# Reshaping a minibinder against a DMP19 domain protein

The target was a DNA mimic protein DMP19 C-terminal domain-containing protein from Gimesia, and the binder was a helical miniprotein of 75 residues.

Target sequence: MKYDEYWDTLVNRVYQQNEILTGVEETFYRFACIYGENMVDGIQSYFERRIQEYPKDLAALQEHGFSKIAETLQEAKTILFGQVEITSELVDQIFDEMYEDESLSDRIDQELSSTYDALIFELEVLYDFNIKLGVENELFTE

Starting binder: MTKAEEIEKLADKLVENRIKFFGSRNPKYKELSDEAVEEIKKILRESLDEISKEDKVNLSRNKFVKKIFDEVLKE

The two are predicted to dock like this:
């Protein structure tokens, strides 16, 4: 099965069939979502939409040697929310404030710009790792 | 089907195709996701008064939908 077909099927298994992924497939799906959310919709969207996965994302990144991505996400978290425990309520509060205050949003975008630039380069490495992980474990063919 | 149920079904289409686009980069997934966004926006612009406060709260638990609500309500 080629990558695009596998990925389409895997997302259906999670969203349509409510399958709980384990092992290599869980790792693969997690890294694809980390990559895609940040690369397609940006680091702010990652925190707005993926906050419930953030602790597990950090743990998986650190376990597989992507500590620089994990550190970059933690830096972005501090810029957005401060050095407090992140909760869904805090995320909603901060993003509601940014929607209502353009100058706050612009300042946060400026503070995040170098963090995001650093993240992009590391995310391409994560993508290449994830494709290799899938092929080596016979999840799909190129 | 109620307007809230229509939005919920479109939200599933939105999220599933957005996530497919995250991993595949096949433009068809982005197109399907964007179509669902525009359909949700249309319902909100035309039928907002047909959606209860309770349904608006429940729908906004989906962060993709919450963002669409915020954008339309700002117009």
């Amino acid at each position: 099965m080629k990558y695009d077909e596998y990925w389409d099927t895997l997302v259906n298994r999670v969203y349509q069939q409510n399958e709980i992924l384990t092992g290599v497939e869980e790792t693969f799906y997690r890294f694809a979502c980390i990559y895609g959310e940040n690369m397609v919709d940006g680091i702010q969207s990652y925190f707005e939409r993926r906050i419930q996965e953030y602790p597990k994302d950090l743990a998986a990144l650190q376990e597989h040697g992507f500590s620089k991505i994990a550190e970059t996400l933690q830096e972005a978290k501090t810029i957005l929310f401060g050095q407090v425990e992140i909760t869904s309520e805090l995320v909603d509060q901060i993003f509601d404030e940014m929607y209502e205050d353009e100058s706050l949003s612009d300042r946060i975008d400026q503070e995040l710009s170098s963090t995001y630039d650093a993240l992009i380069f590391e995310l391409e490495v994560l993508y290449d790792f994830n494709i290799k992980l899938g092929v080596e474990n016979e999840l799909f063919t190129e | 089907m109620t307007k809230a149920e229509e939005i919920e079904k479109l939200a599933d289409k939105l999220v599933e195709n957005r996530i497919k686009f995250f991993g595949s980069r096949n433009p068809k997934y982005k197109e399907l996701s964007d179509e669902a966004v525009e359909e949700i926006k249309k319902i909100l612009r035309e039928s907002l008064d047909e959606i209860s406060k309770e349904d608006k709260v429940n729908l906004s638990r989906n962060k993709f939908v919450k963002k669409i609500f915020d954008e339309v309500l700002k117009e």

All structures and binding effects described here came from computation, with no experimental measurement.

The starting binder sat against the target's helices in two places. On its first helix, Val15, Glu16 and Ile19 lay against target Tyr15, Phe21 and Phe22 covered target Val40, and Arg18 and Lys20 paired with target Asp41 and Asp8. On its fourth helix, Lys63 and Lys66 formed salt bridges with target Asp92 and Asp96, while Asp70 and Lys74 met target Tyr99.

Each design altered the working design, meaning the best so far, and was compared with it.

## Design 1: R18N and K63A

Introduced into the starting binder, R18N and K63A produced a predicted loss in binding. Binder Arg18 and Lys63 had formed salt bridges with target Asp41 and Asp92. Asparagine scarcely reached the target, and alanine only rested against its Glu48 and Arg49. Losing these charge pairs plausibly hurt, and the changes were dropped.

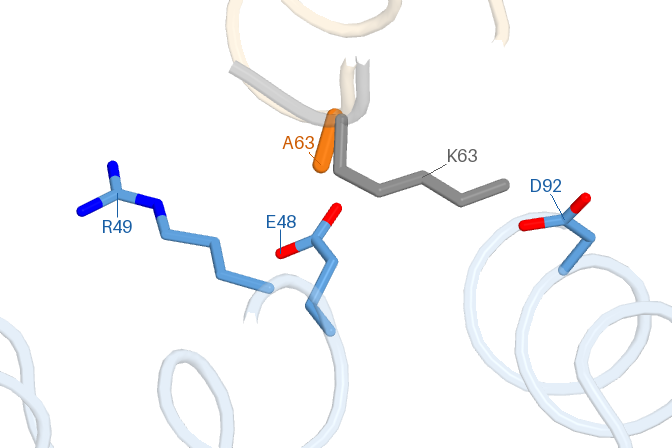
K63A beside target Glu48, Arg49 and Asp92, with the old side chain gray, the new one orange and target residues blue. Only one of the repeated predictions is pictured each time, with dashes for its possible hydrogen bonds; only those that persist from model to model count as bonds in the text.

## Design 2: D12H and S24N

With D12H and S24N, the binding outlook was likely positive. In the binder's loop, Ser24 had hydrogen-bonded to target Asp4; the longer asparagine lay against Asp4 and bonded to Asp8. On the first helix, His12 brushed target Tyr15 and removed a negative charge, which may suit an acidic partner. Either could have helped, and both entered the working design.

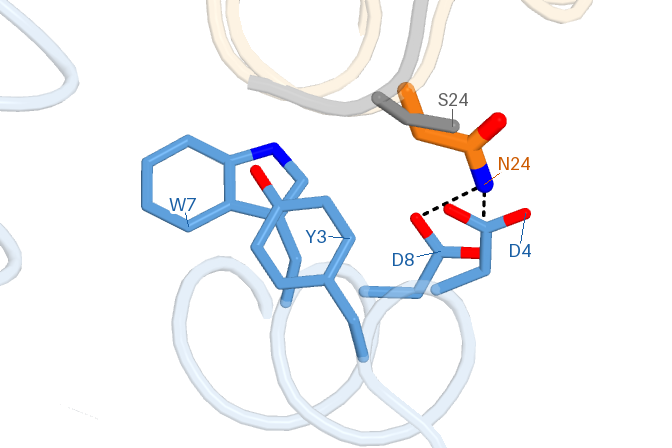
S24N with target Tyr3, Asp4, Trp7 and Asp8.

## Design 3: Y29L and K63P

All told, the Y29L and K63P variant was predicted to bind much more weakly. Tyr29, on the binder's second helix, had been hydrogen-bonding to target Asp8, and leucine made no lasting contact. Pro63 gave up the lysine's links to target Ser88 and Asp92, and proline can also distort a helix. Neither was kept.

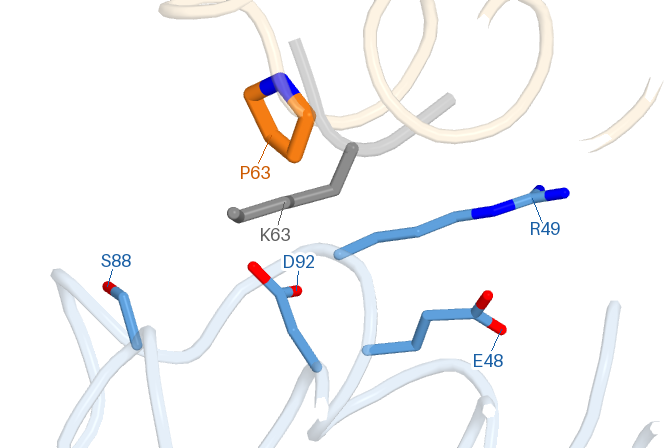
K63P with target Glu48, Arg49, Ser88 and Asp92.

## Design 4: I19V and R25E

Swapping in I19V and R25E left a far weaker predicted binder, with no reliable placement on the target. Binder Ile19 had nestled among target Trp7, Val11, Tyr15 and Tyr29, while Arg25 only grazed the surface. Valine may have underfilled that hydrophobic patch, or glutamate may have been repelled by the acidic target. The pair was rejected.

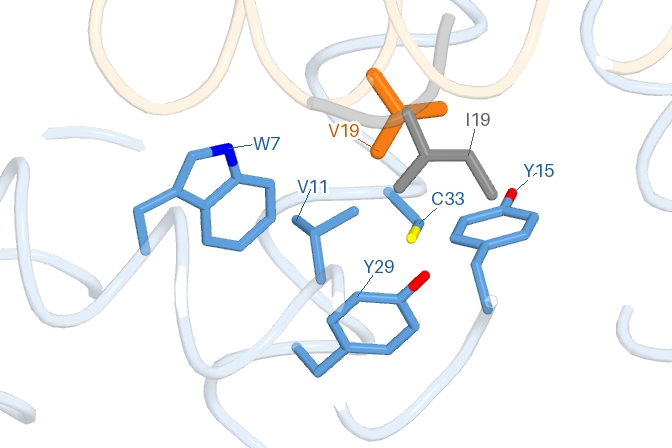
I19V with target Trp7, Val11, Tyr15, Tyr29 and Cys33.

## Design 5: F21L and F22I

Together, F21L and F22I brought a large predicted loss. Binder Leu21 still touched target Val40, but Ile22 traded Val40 for Cys33, and binder Ile19 lost its hold on target Trp7. The smaller, branched side chains may have fitted less well than the flat rings, despite new contacts from binder Arg18. Both phenylalanines stayed.

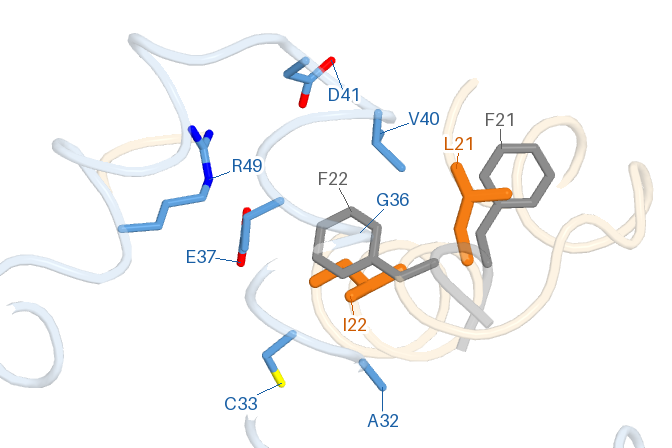
F22I and F21L with target Cys33, Gly36, Glu37 and Val40.

## Design 6: F22H and K67L

For F22H and K67L, the predicted outlook was strongly negative. Binder His22 kept the ring's contacts with target Gly36, Glu37 and Val40 and added a hydrogen bond to Asp41. On the fourth helix, Leu67 lost the lysine's contacts with target Glu48 and Tyr99. That loss, or the cost of burying a more polar ring, could explain the result. Neither was retained.

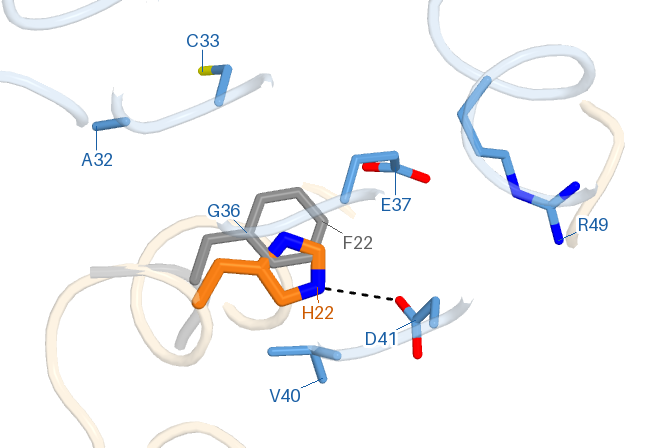
F22H with target Gly36, Glu37, Val40 and Asp41.

## Design 7: H12T and F22N

The H12T and F22N variant was computed to bind far more weakly. Binder position 12 remained marginal, but Asn22 abandoned target Val40 while gaining a hydrogen bond to Glu37. Binder Asn24 also lost its bond to target Asp8. A small polar group probably could not replace the ring's broad surface, and the changes were discarded.

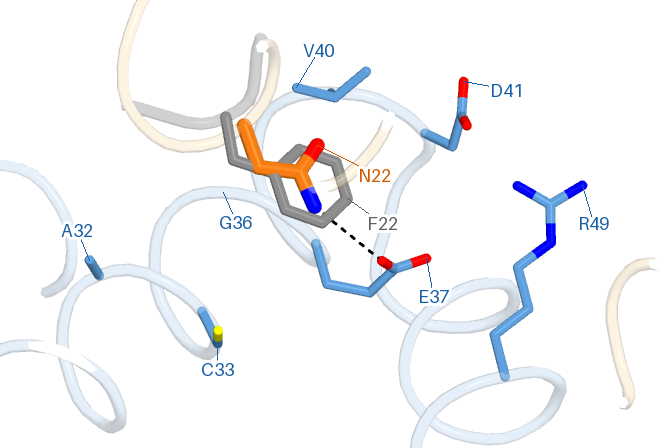
F22N with target Gly36, Glu37 and Val40.

## Design 8: E16D and E71A

With E16D and E71A swapped in, the binder ended up much weaker in prediction, and its position became uncertain. Binder Glu16 had lain along target Tyr15 and hydrogen-bonded to Gln16, whereas Glu71 had no consistent contact. Aspartate's shorter reach and poorer helix-forming tendency make it the likelier cause, though it was not tested alone. Neither change survived.

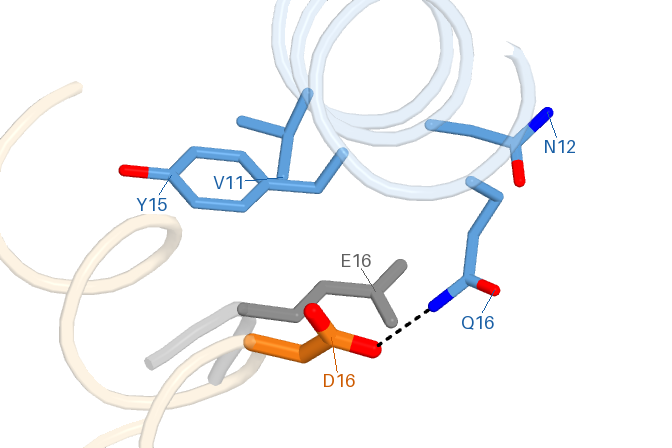
E16D with target Val11, Asn12, Tyr15 and Gln16.

## Design 9: R18K and F22Y

Introduced into the working design, R18K and F22Y produced essentially no net change in predicted binding. Binder Lys18 preserved the salt bridge to target Asp41, still near the like-charged Arg49. Tyr22 kept the ring's packing and added hydrogen bonds to target Glu37, Asp41 and Arg49. Such bonds may only repay the cost of displacing water. The working design stood.

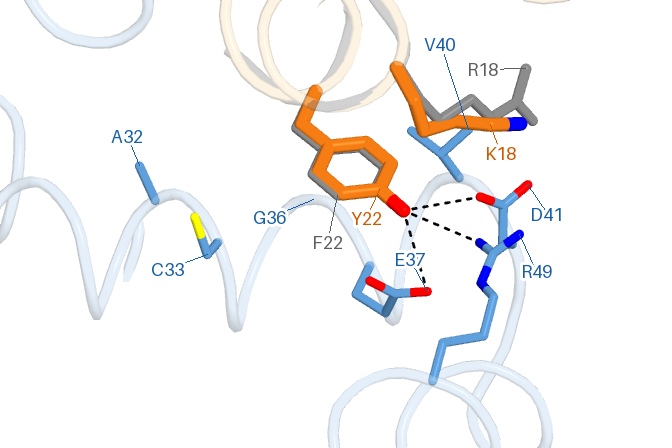
F22Y and R18K with target Glu37, Val40, Asp41 and Arg49.

## Design 10: F22Y and N24G

The outlook for F22Y with N24G was likely negative. Binder Tyr22 behaved as before, but Gly24 had no side chain to lie against target Asp4 or bond to Asp8. Since the previous design tolerated tyrosine, the comparison pointed toward the missing asparagine, although R18K had also been present there. The pair was set aside.

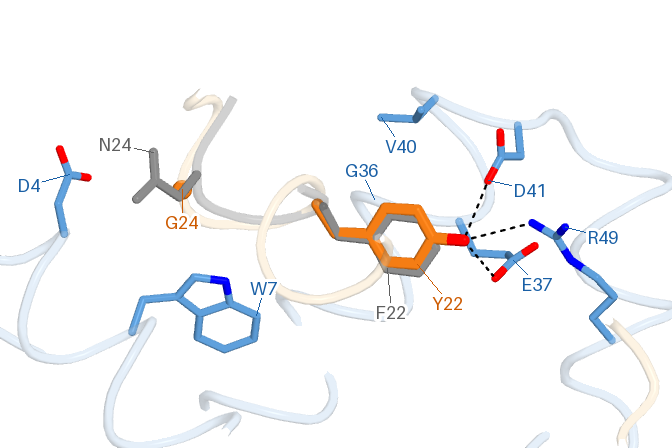
F22Y and N24G with target Asp4, Trp7, Glu37 and Val40.

## Design 11: E16F and K66Q

Overall, the E16F and K66Q variant was expected to bind about as before. Binder Phe16 lost the hydrogen bond to target Gln16 but spread onto Val11 and Asn12. Gln66 exchanged a salt bridge with target Asp96 for a hydrogen bond to Asp92. Broader packing may have offset weaker electrostatics. Neither was adopted.

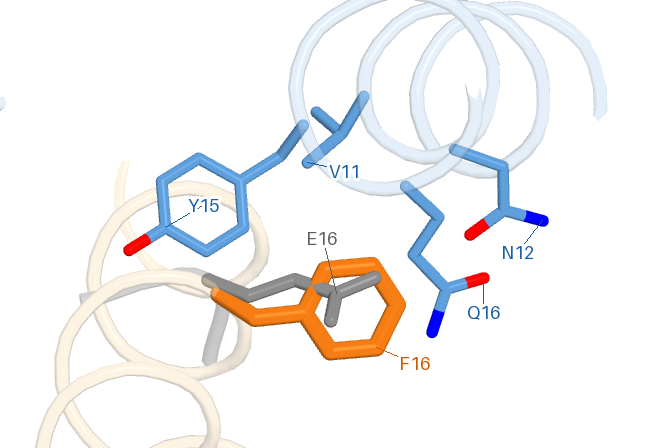
E16F with target Val11, Asn12, Tyr15 and Gln16.

## Design 12: E16L and R18H

Swapping in E16L and R18H gave a stronger predicted binder. Binder Leu16 offered target Tyr15 and Gln16 an uncharged surface. His18 lost the salt bridge to target Asp41 but eased the repulsion from Arg49. These effects may have helped, yet binder Ile19 lost contact with target Trp7 and Tyr15, so the contacts explain the gain only partly. Both changes were carried forward.

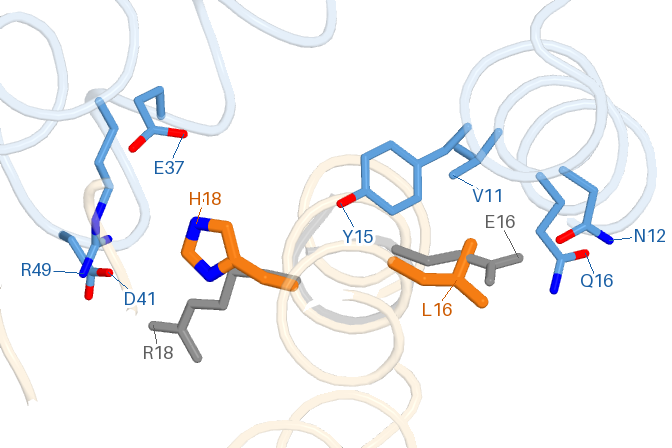
E16L and R18H with target Tyr15, Gln16, Asp41 and Arg49.

## Design 13: I19L and D70Y

Added to the working design, I19L and D70Y produced a predicted gain. Binder Leu19 recovered the packing against target Tyr15 and the backbone hydrogen bond with Trp7. Binder Asp70 had sat near the like-charged target Asp96; tyrosine hydrogen-bonded to it and lay against Tyr99. Binder His18 also gained a bond to target Asp41. Both changes looked chemically favorable, and both were kept.

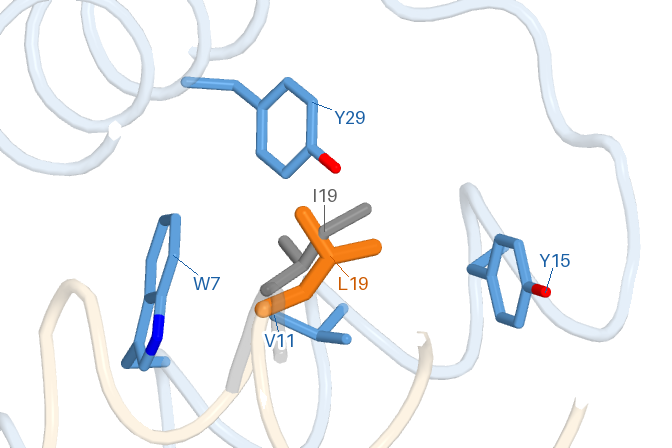
I19L with target Trp7, Val11, Tyr15 and Tyr29.

## Design 14: F64Q and K66G

For F64Q and K66G, the binding forecast was strongly negative. Binder Gln64 still met target Arg49, but Gly66 lost the lysine's contacts with target Asp96 and Tyr99, and binder Tyr70 also let go of Asp96. Since an earlier design tolerated glutamine at 66, glycine's missing side chain and helix-loosening flexibility may have mattered more than charge. Both were dropped.

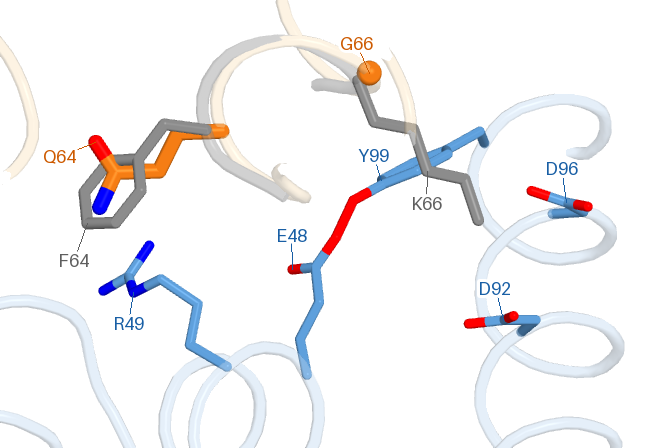
K66G and F64Q with target Arg49, Asp96 and Tyr99.

## Design 15: F22M and Y70F

On balance, the F22M and Y70F variant bound no differently in the model. Binder Met22 covered target Cys33, Gly36 and Glu37, suggesting that a long, flexible hydrophobe could stand in for the ring. Phe70 stayed against target Tyr99 without bonding to Asp96, hinting that the hydroxyl was dispensable. The working design was unchanged.

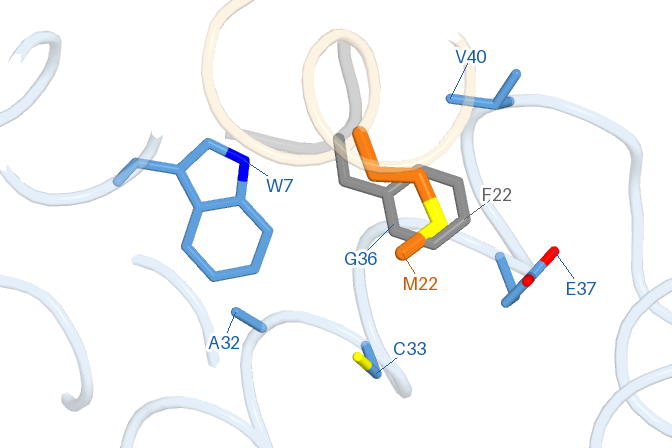
F22M with target Cys33, Gly36, Glu37 and Val40.

## Design 16: H18F and K20Q

With H18F and K20Q, the binder ended up far weaker in prediction and could not be placed with confidence. Binder His18 had hydrogen-bonded to target Asp41, which phenylalanine cannot do. Lys20 had lain across target Asp8 and Val11 and bonded to Asn12, so glutamine removed a positive charge beside an acid. Either might have been responsible, and neither was kept.

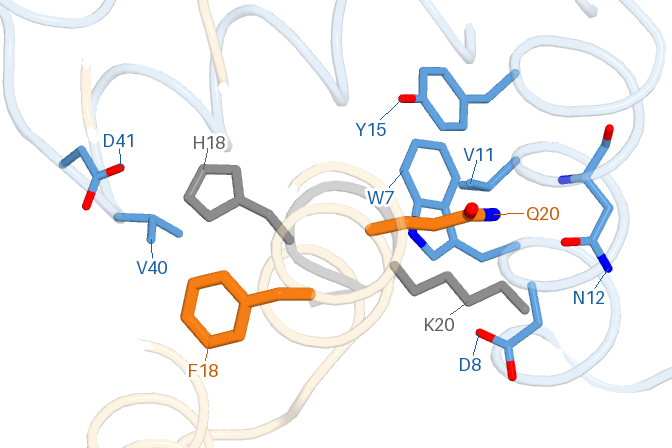
K20Q and H18F, laid onto the earlier design's pose, with target Asp8, Val11, Asn12 and Asp41.

## Design 17: L16R and Y29G

Introducing L16R and Y29G produced a large predicted loss and no dependable binding arrangement. Arginine put a long, charged group where binder Leu16 had covered target Tyr15 and Gln16. Glycine removed the binder tyrosine that held target Asp8 and may have destabilized the second helix. The pair was rejected.

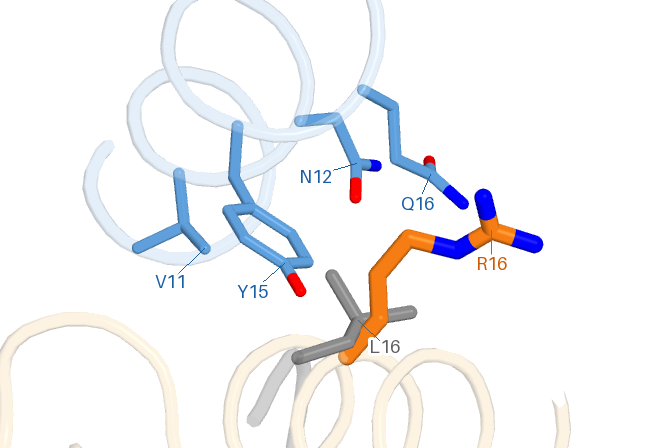
L16R, laid onto the earlier design's pose, with target Val11, Asn12, Tyr15 and Gln16.

## Design 18: L19E and Y29E

The predicted outlook for L19E and Y29E was strongly negative, again without a trustworthy pose. Binder Leu19 had rested on target Val11 and Tyr15, a poor environment for a charge. Replacing binder Tyr29 would set one acid beside another, target Asp8. Both mismatches were plausible causes, and both changes were discarded.

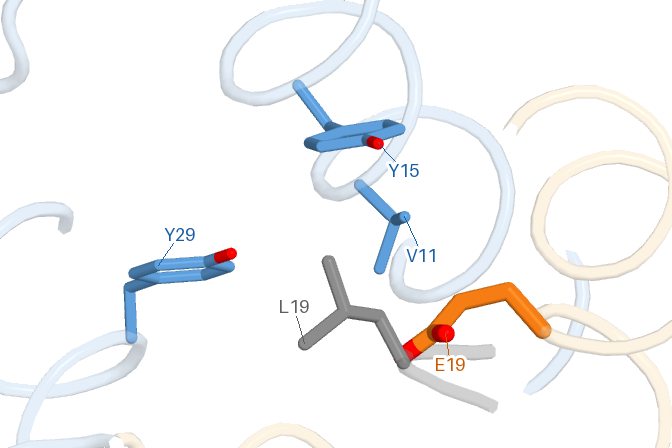
L19E, laid onto the earlier design's pose, with target Val11, Tyr15 and Tyr29.

## Design 19: K63Y and Y70T

All told, the K63Y and Y70T variant was predicted to bind more weakly. Binder Tyr63 still touched target Arg49 but lost the salt bridge to Asp92. The short Thr70 hardly reached target Tyr99 and made no bond to Asp96. The fourth helix probably lost grip at both positions, so neither was retained.

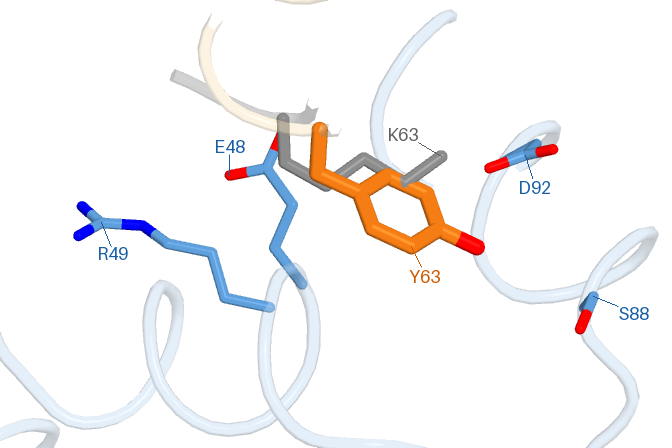
K63Y with target Glu48, Arg49, Ser88 and Asp92.

## The final design

Design 13 was the best overall, carrying D12H, E16L, R18H, I19L, S24N and D70Y. It was predicted to bind far better than the starting binder, with a confidently modelled interface.

Final binder: MTKAEEIEKLAHKLVLNHLKFFGNRNPKYKELSDEAVEEIKKILRESLDEISKEDKVNLSRNKFVKKIFYEVLKE

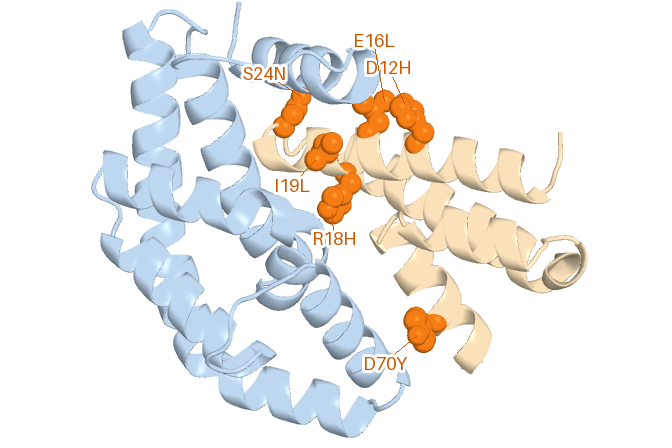
The whole final complex, with the target pale blue, the binder pale orange and side chains that differ from the start as orange spheres.

## What this target wants

Because changes came in pairs, preferences at single positions remain inferences. On the binder's first helix, the predictions favored leucines at 16 and 19 against the target's Val11 and Tyr15 patch. They also favored phenylalanines at 21 and 22 over target Gly36 and Val40, with tyrosine or methionine apparently tolerated at 22.

Around target Asp8, they favored hydrogen-bond donors or positive charge from binder Lys20, Asn24 and Tyr29. Histidine at 18 suited the space between target Asp41 and Arg49. On the fourth helix, they favored lysines at 63 and 66 facing target Asp92 and Asp96, and an aromatic ring at 70 against Tyr99.

The predictions argued against shortening the side chains at binder positions 16 and 19, placing small polar groups at 22, putting glycine at contact sites, and adding acids near the target's own. Every design that replaced binder Tyr29 or Lys63 lost predicted binding, and extra hydrogen bonds did not by themselves ensure a gain.